# Stepwise changes to a nanobody against the doublecortin domain of oxygen-regulated protein 1

The target was the doublecortin domain of human oxygen-regulated protein 1.

Target sequence: RSLVVFRNGDPKTRRAVLLSRRVTQSFEAFLQHLTEVMQRPVVKLYATDGRRVPSLQAVILSSGAVVAAGREPFKPGNYD

Starting nanobody, numbered sequentially along the chain: QVQLVESGGALVQPGGSLRLSCAASGFTLSKYNPRWYRQAPGKEREWVAGITADGFIISYEDSVEGRFTISRDDARNTVYLQMNSLKPEDTAVYYCAARKYLSRYTYIEYWGQGTQVTVSS

This is the structural model for those sequences.
């Protein structure tokens, strides 16, 4: 599964993330990985339209793009 | 002694390929999240690629996605970076690092000394 991750409020900062079909990691472990990838705290995910993405299942069912955020609220932007 | 040692850096023509290795000693790499960074002259060090301890999540910086592949061989306690379609912009010292989280915010981290990759016409 291929996923593009954007930094909240900075659509120019994007990272490609590949998920194995065998991904059994907790959502918390996934956010820890994204914290390393984004080099800033990631505690929640949004879809590109600002809806919360609350689980790995929701990431897998998504359009293939998510926005990684810390404690701040979603910041609208051109996440393409 | 705990150590990460990179190797495989070389001078190569644009469009060429290189394989970097990062061998760990003194600790078990399979419990760590390895990653590659690079630093070009006069620039800040940048994250390039990472792989989780279990190997199930792999991530790349956008400019290298599709060209670089990170992989690990836990039996040899080594992580690799296969670099294809190399460009002059890929010229940098490449560093291997490995991080193991102890909690949400605390971790152990080791760094290698770096290996030089030069891509020039």
């Amino acid at each position: 599964r291929s996923l593009v991750v954007f930094r909240n409020g900075d659509p120019k900062t994007r990272r490609a993330v590949l998920l194995s079909r065998r991904v059994t990691q907790s959502f918390e472990a996934f956010l820890q990985h994204l914290t390393e990838v984004m080099q800033r705290p990631v505690v929640k995910l949004y879809a590109t339209d600002g809806r919360r993405v609350p689980s790995l299942q929701a990431v897998i069912l998504s359009s293939g793009a998510v926005v990684a955020a810390g404690r701040e609220p979603f910041k609208p932007g051109n996440y393409d | 002694q705990v150590q990460l040692v990179e190797s495989g850096g070389a001078l190569v023509q644009p469009g060429g390929s290189l394989r970097l290795s990062c061998a760990a000693s003194g600790f078990t790499l399979s419990k760590y999240n390895p990653r590659w960074y690079r630093q070009a002259p006069g620039k800040e060090r940048e994250w390039v690629a990472g792989i989780t301890a279990d190997g199930f999540i792999i991530s790349y910086e956008d400019s290298v996605e599709g060209r670089f592949t990170i992989s690990r061989d836990d039996a040899r306690n080594t992580v690799y970076l296969q670099m294809n379609s190399l460009k002059p912009e890929d010229t940098a010292v490449y560093y291997c690092a490995a991080r193991k989280y102890l909690s949400r915010y605390t971790y152990i981290e080791y760094w290698g000394q770096g290996t030089q990759v030069t891509v020039s016409s």

All structures and binding outcomes here were computed, with no affinity measurements behind them.

## R104N

R104N, in CDR3, was predicted to impair binding. R104 had formed a salt bridge with target E28, and the mutant could not be placed reliably. Asparagine is shorter and uncharged, so losing that ion pair was a likely cause. The starting nanobody remained the best design so far.

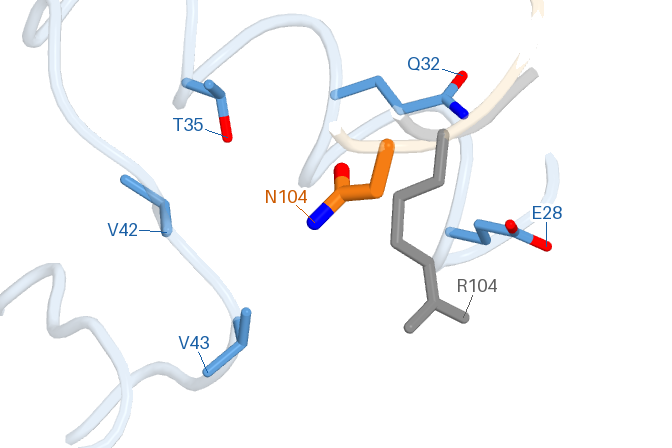
R104N is shown with target E28, Q32, T35, V42 and V43, with the old side chain gray, the new one orange and target residues blue. Each close-up shows one of several predicted models, with close polar atoms joined by dashes; the text goes by what most predictions agree on, which may be fewer bonds.

## T52N

T52N, in CDR2, left predicted affinity about the same and was not kept. T52 had rested against target H33. The asparagine's placement was uncertain, so contacts could not explain why it was tolerated.

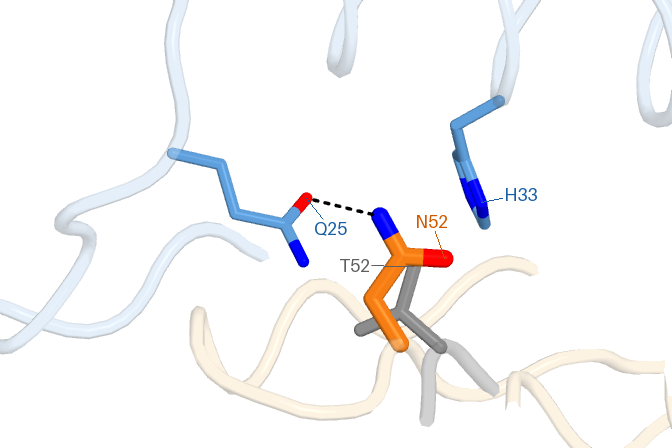
T52N is shown with target Q25 and H33.

## F56Q+R99N

F56Q+R99N was a poorer predicted binder. In CDR2, F56 had lain against target S20 and R22 and shared a backbone hydrogen bond with S20, while R99 in CDR3 had only grazed target E36. No dependable complex emerged, and the effects of the two changes could not be separated.

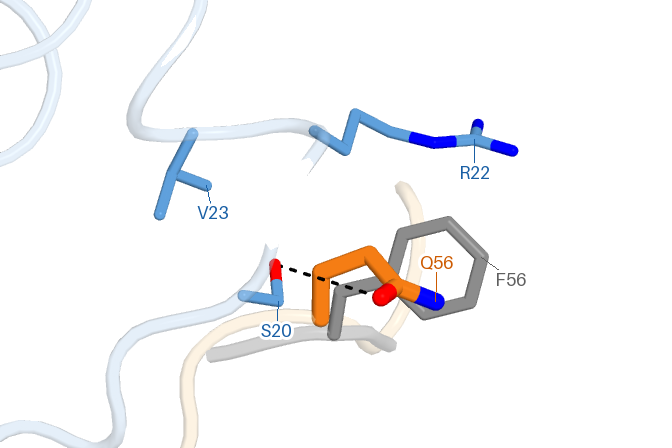
F56Q is shown with target S20, R22 and V23, with the earlier binder overlaid on the new pose.

## I58L

I58L, in CDR2, was computed to be roughly neutral and was set aside. Both residues made the same backbone hydrogen bond with target L18, a bond that needs no particular side chain. Binder T52 and D54 gained contacts around target T24 and Q25, perhaps offsetting the packing that binder W47 and D62 lost at target R15 and R14.

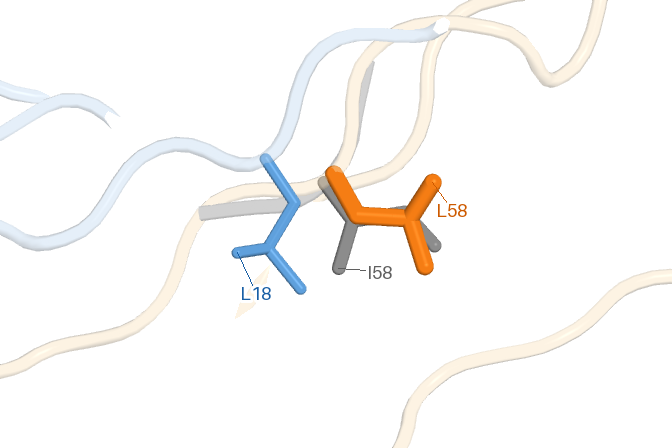
I58L is shown with target L18.

## N33R

Predicted affinity was slightly lower with N33R, in CDR1. Binder N33 had only brushed target E36. An arginine might have paired with that glutamate, but the model was too uncertain to show this. Binder R35 already did so, possibly leaving little use for another bulky cation.

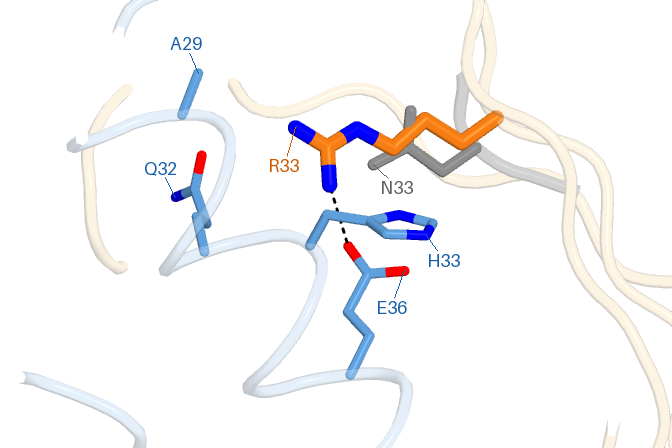
N33R is shown with target A29, Q32, H33 and E36.

## R35H+I57V

R35H+I57V was expected to be a weaker binder. R35 in CDR1 had formed a salt bridge with target E36, and I57 in CDR2 had nestled against target L19, F30 and H33. The new contacts were unresolved. A mostly neutral histidine could have lost the ion pair and a smaller valine could have loosened the packing, but neither was tested alone.

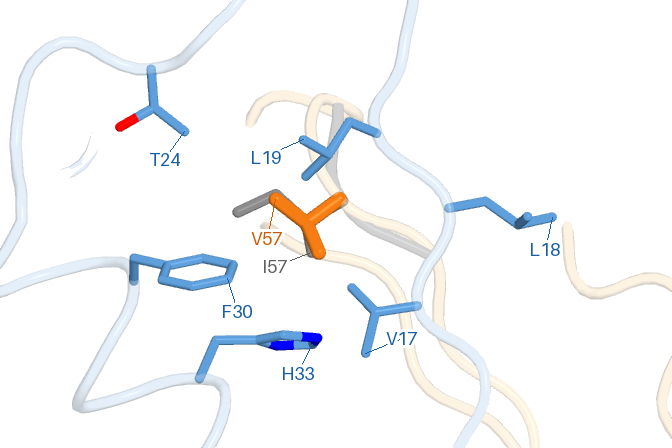
I57V is shown with target V17, L18, L19, T24, F30 and H33.

## F56D

F56D was predicted to improve binding and became the best design so far. The aspartate kept the backbone bond with target S20. In place of the ring's packing against target S20 and R22, it touched V23 and hydrogen-bonded to the backbone of T24. Neighboring binder I57 also gained contact with target Q25. A small hydrogen-bond acceptor may have suited this target loop, whose backbone offered polar partners.

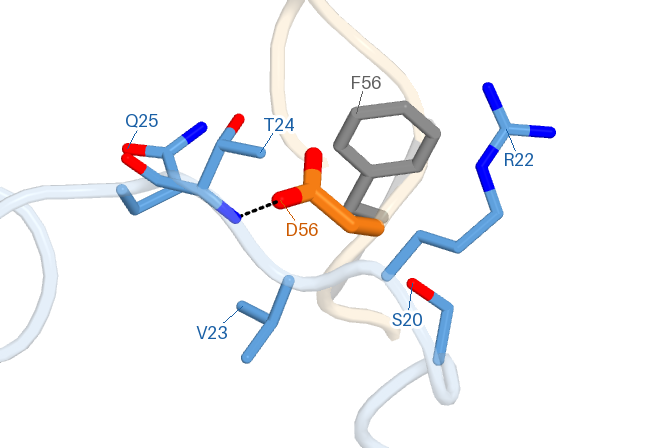
F56D is shown with target S20, R22, V23, T24 and Q25.

## D56L

D56L was computed to be slightly unfavorable. Leucine retained the backbone bond with target S20 and leaned against that residue, but gave up the contacts with target V23 and T24. Its side chain cannot hydrogen-bond, which may explain the small cost. Contacts also shifted elsewhere: binder S103 lost a hydrogen bond to target Q32, while binder D62 gained a salt bridge with target R14.

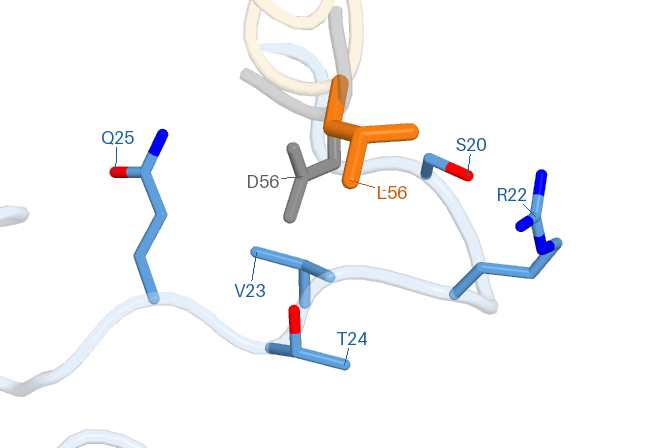
D56L is shown with target S20, R22, V23, T24 and Q25.

## D56V

D56V gave a poorer predicted binder. Aspartate had engaged target S20, V23 and T24, whereas the valine mutant had no well-defined placement. Like leucine, valine lacks a polar group, and its branching next to the backbone may have added a steric cost.

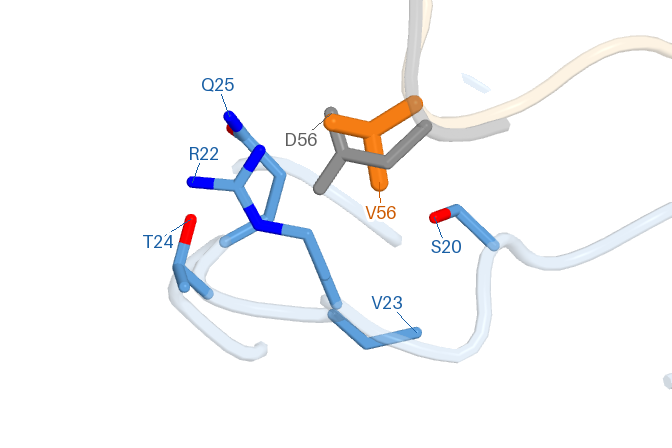
D56V is shown with target S20, R22, V23, T24 and Q25.

## S59W

With S59W, in CDR2, predicted affinity was far lower. S59 had sat against target V17 and H33 and hydrogen-bonded to the histidine. No trustworthy arrangement was found for the mutant. Tryptophan was probably too large for this spot between a target strand and helix.

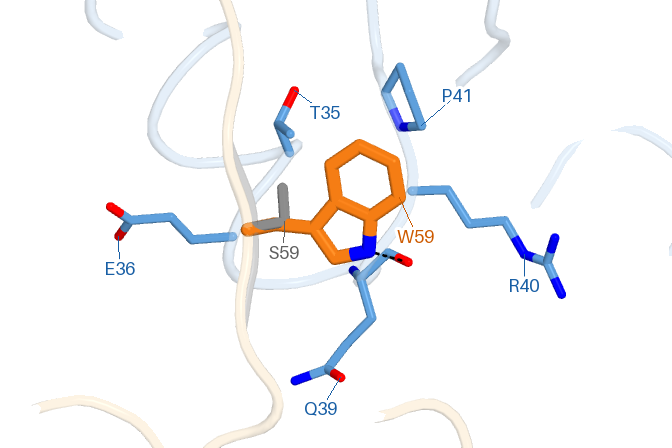
S59W is shown with target T35, E36, Q39, R40 and P41, with the earlier binder overlaid on the new pose.

## P34A

P34A, in CDR1, was expected to be a stronger binder and was carried forward alongside F56D. Neither proline nor alanine made steady contact with the target, but adjacent binder N33 now packed against target E36. The effect was probably indirect: removing proline's ring frees the backbone, which may have let its neighbors settle against the target helix.

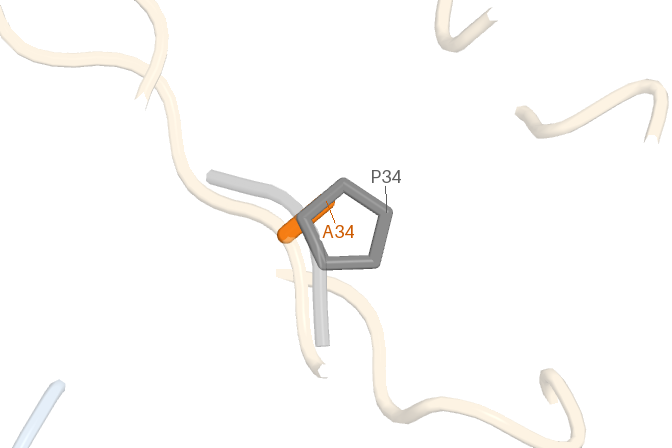
P34A is shown with no target residue near enough to be drawn.

## I58W

I58W was predicted to impair binding severely. I58 had made a backbone hydrogen bond with target L18, and the mutant's position could not be established. The bulky indole may have disturbed the pairing of the two backbones, which leucine had preserved.

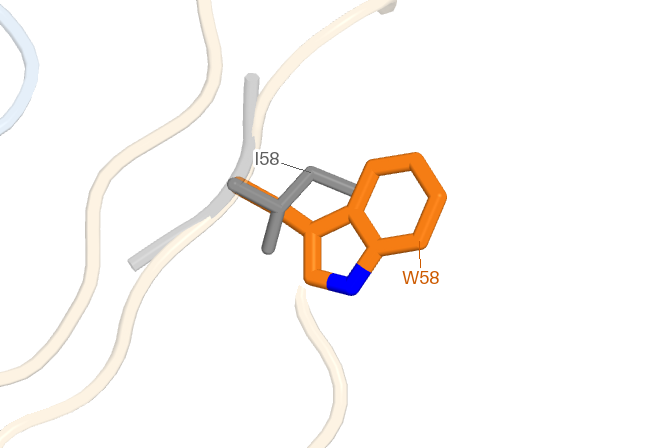
I58W is shown with the earlier binder overlaid on the new pose and no target residue near enough to be drawn.

## T52P+D56F

T52P+D56F was a far poorer predicted binder. T52 had touched target H33, and D56 had contacted target S20, V23, T24 and Q25. No reliable new contacts could be read. Proline may have distorted CDR2, since phenylalanine had been accommodated in the starting design, but this pair did not isolate either effect.

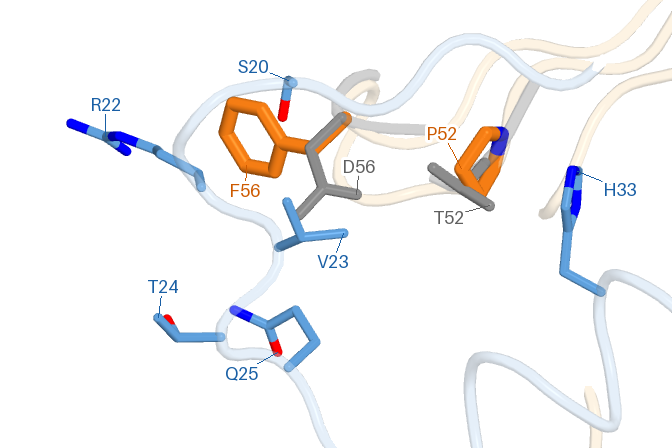
T52P+D56F is shown with target S20, R22, V23, T24, Q25 and H33.

## G50N+S59T

G50N+S59T, both in CDR2, was computed to be highly unfavorable. G50 had made only glancing contact with target H33, while S59 had hydrogen-bonded to it and touched target V17. The mutant's binding geometry was unclear. Both changes added bulk near that histidine, so crowding by either was plausible.

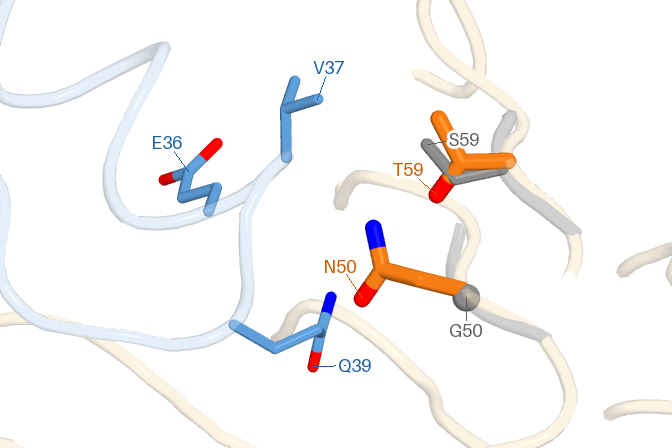
G50N+S59T is shown with target E36, V37 and Q39, with the earlier binder overlaid on the new pose.

## K31N

K31N, in CDR1, made little difference to predicted binding and was not retained. Neither residue touched the target consistently, which probably explains why the charge was dispensable. Binder D56 merely traded packing against target Q25 for packing against S20.

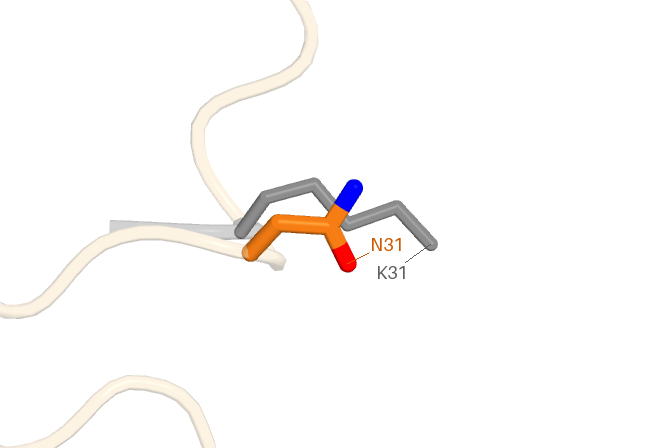
K31N is shown with no target residue near enough to be drawn.

## D56F+I58M

Predicted affinity was essentially unchanged by D56F+I58M, which was not adopted. The backbone bonds with target S20 and L18 survived. Phenylalanine lost the aspartate's hydrogen bonds to target T24 and Q25, but binder T52 gained one to Q25. That bond, or the flexible methionine, may have compensated.

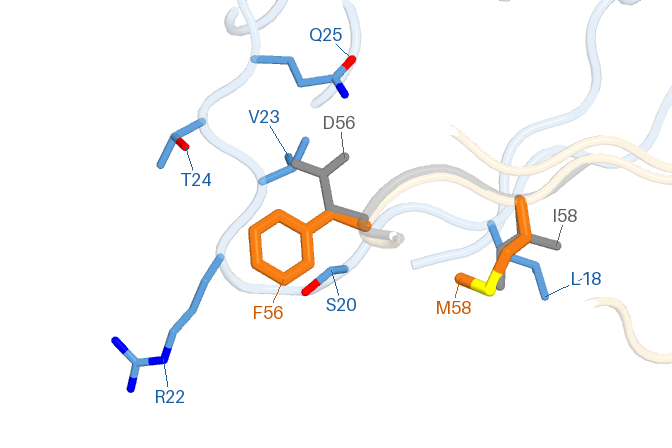
D56F+I58M is shown with target L18, S20, R22, V23, T24 and Q25.

## D56S+I58K

D56S+I58K was a better predicted binder and, with P34A retained, became the best design so far. Both positions kept their backbone bonds, to target S20 and L18 respectively. Serine dropped the aspartate's other contacts, while binder D54 gained a hydrogen bond to target T24, perhaps taking over part of that role. Lysine formed no salt bridge. The contacts did not fully explain the gain, and neither change could be credited alone.

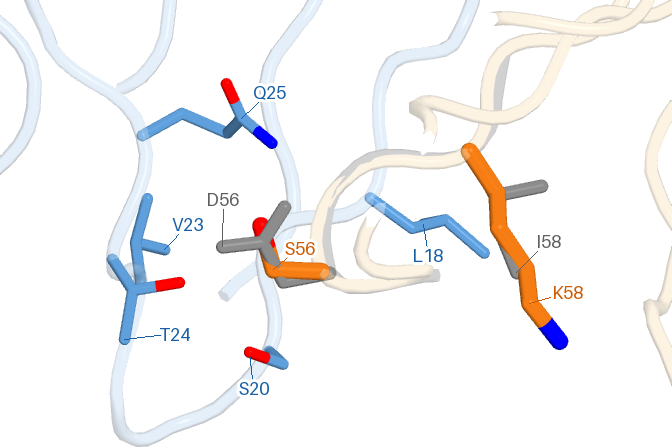
D56S+I58K is shown with target L18, S20, V23, T24 and Q25.

## S56T+S59V

S56T+S59V was expected to be a much weaker binder. S56 had bonded to the backbone of target S20, and S59 had fitted against target V17 and H33. The mutant could not be positioned with confidence. Both changes added branching beside the backbone, and valine also removed the hydroxyl available to bond with target H33. Any of these could have contributed.

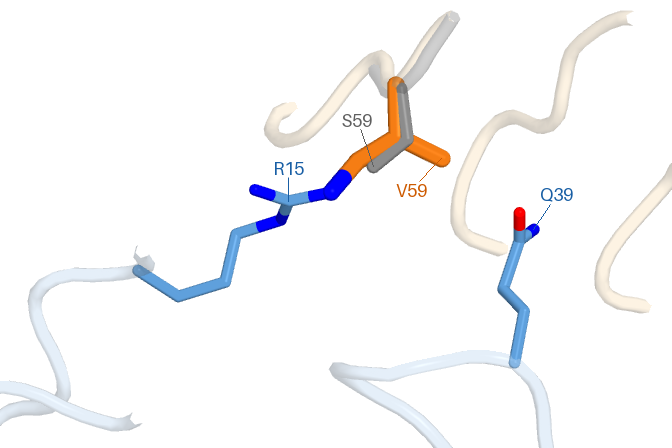
S59V is shown with target R15 and Q39, with the earlier binder overlaid on the new pose.

## S56L

S56L was computed to be about neutral, so serine stayed. Leucine kept the backbone bond and added packing against target S20 and V23, and binder T52 gained a hydrogen bond to target Q25. Meanwhile binder D54 lost its bond to target T24, and binder I57 and S59 lost packing against target H33. These shifts apparently cancelled out.

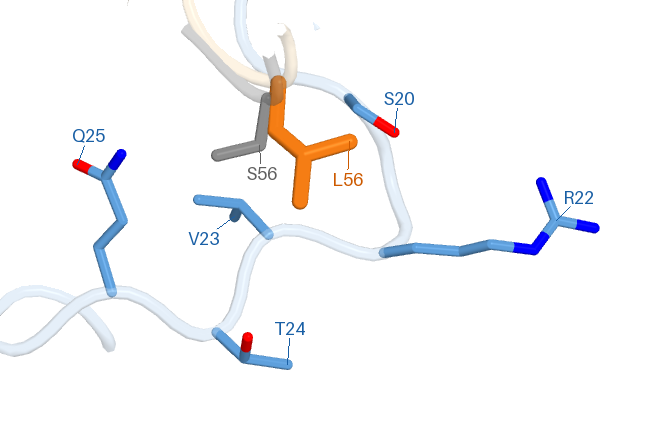
S56L is shown with target S20, R22, V23, T24 and Q25.

## P34A+F56S+I58K

The best design overall carried P34A+F56S+I58K relative to the start. Its predicted affinity was far higher than that of the starting nanobody, and its interface was modelled with moderate confidence.

Final sequence: QVQLVESGGALVQPGGSLRLSCAASGFTLSKYNARWYRQAPGKEREWVAGITADGSIKSYEDSVEGRFTISRDDARNTVYLQMNSLKPEDTAVYYCAARKYLSRYTYIEYWGQGTQVTVSS

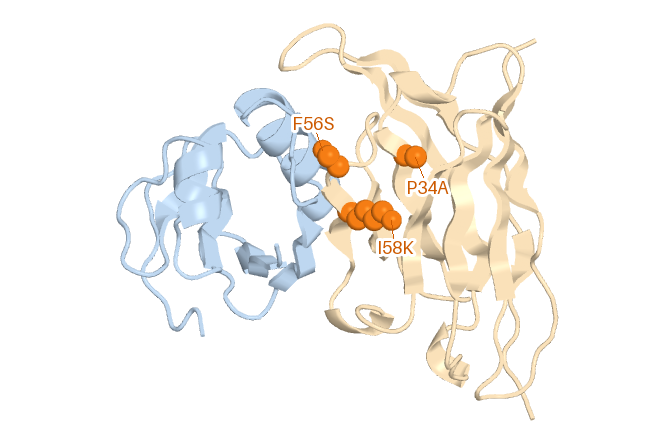
The final complex is shown with the target pale blue, the binder pale orange and the side chains of P34A+F56S+I58K as orange spheres.

## What the predictions favored

The predictions favored a binder whose backbone at positions 56, 58 and 60 paired with target S20, L18 and A16. Between these bonds, hydrophobic binder I57 lay against target L19, V23, F30 and H33, and small, polar S59 hydrogen-bonded to target H33. Binder D54 supplied hydrogen bonds to target T24 and Q25, while the aromatic framework residue W47 covered target R15, V37 and Q39.

The acidic residues on the target helix were met by positive or hydrogen-bonding side chains: binder R35, N33 and Y101 at target E36, and binder R104 at target E28. Alanine was preferred to proline at binder position 34, despite making no steady contact.

Binder position 56 accepted several side chains. Aspartate, or serine together with K58, did well, and leucine matched serine in the K58 background. Position 58 accommodated isoleucine and leucine and, in paired changes, methionine and lysine.

The predictions argued against tryptophan at 58 or 59, valine at 56, asparagine at 104 and, mildly, arginine at 33. Paired changes also cast doubt on proline at 52 and on shrinking R35 or I57. Every mutant that enlarged S59, alone or with another change, was a far poorer predicted binder, which favored keeping serine there.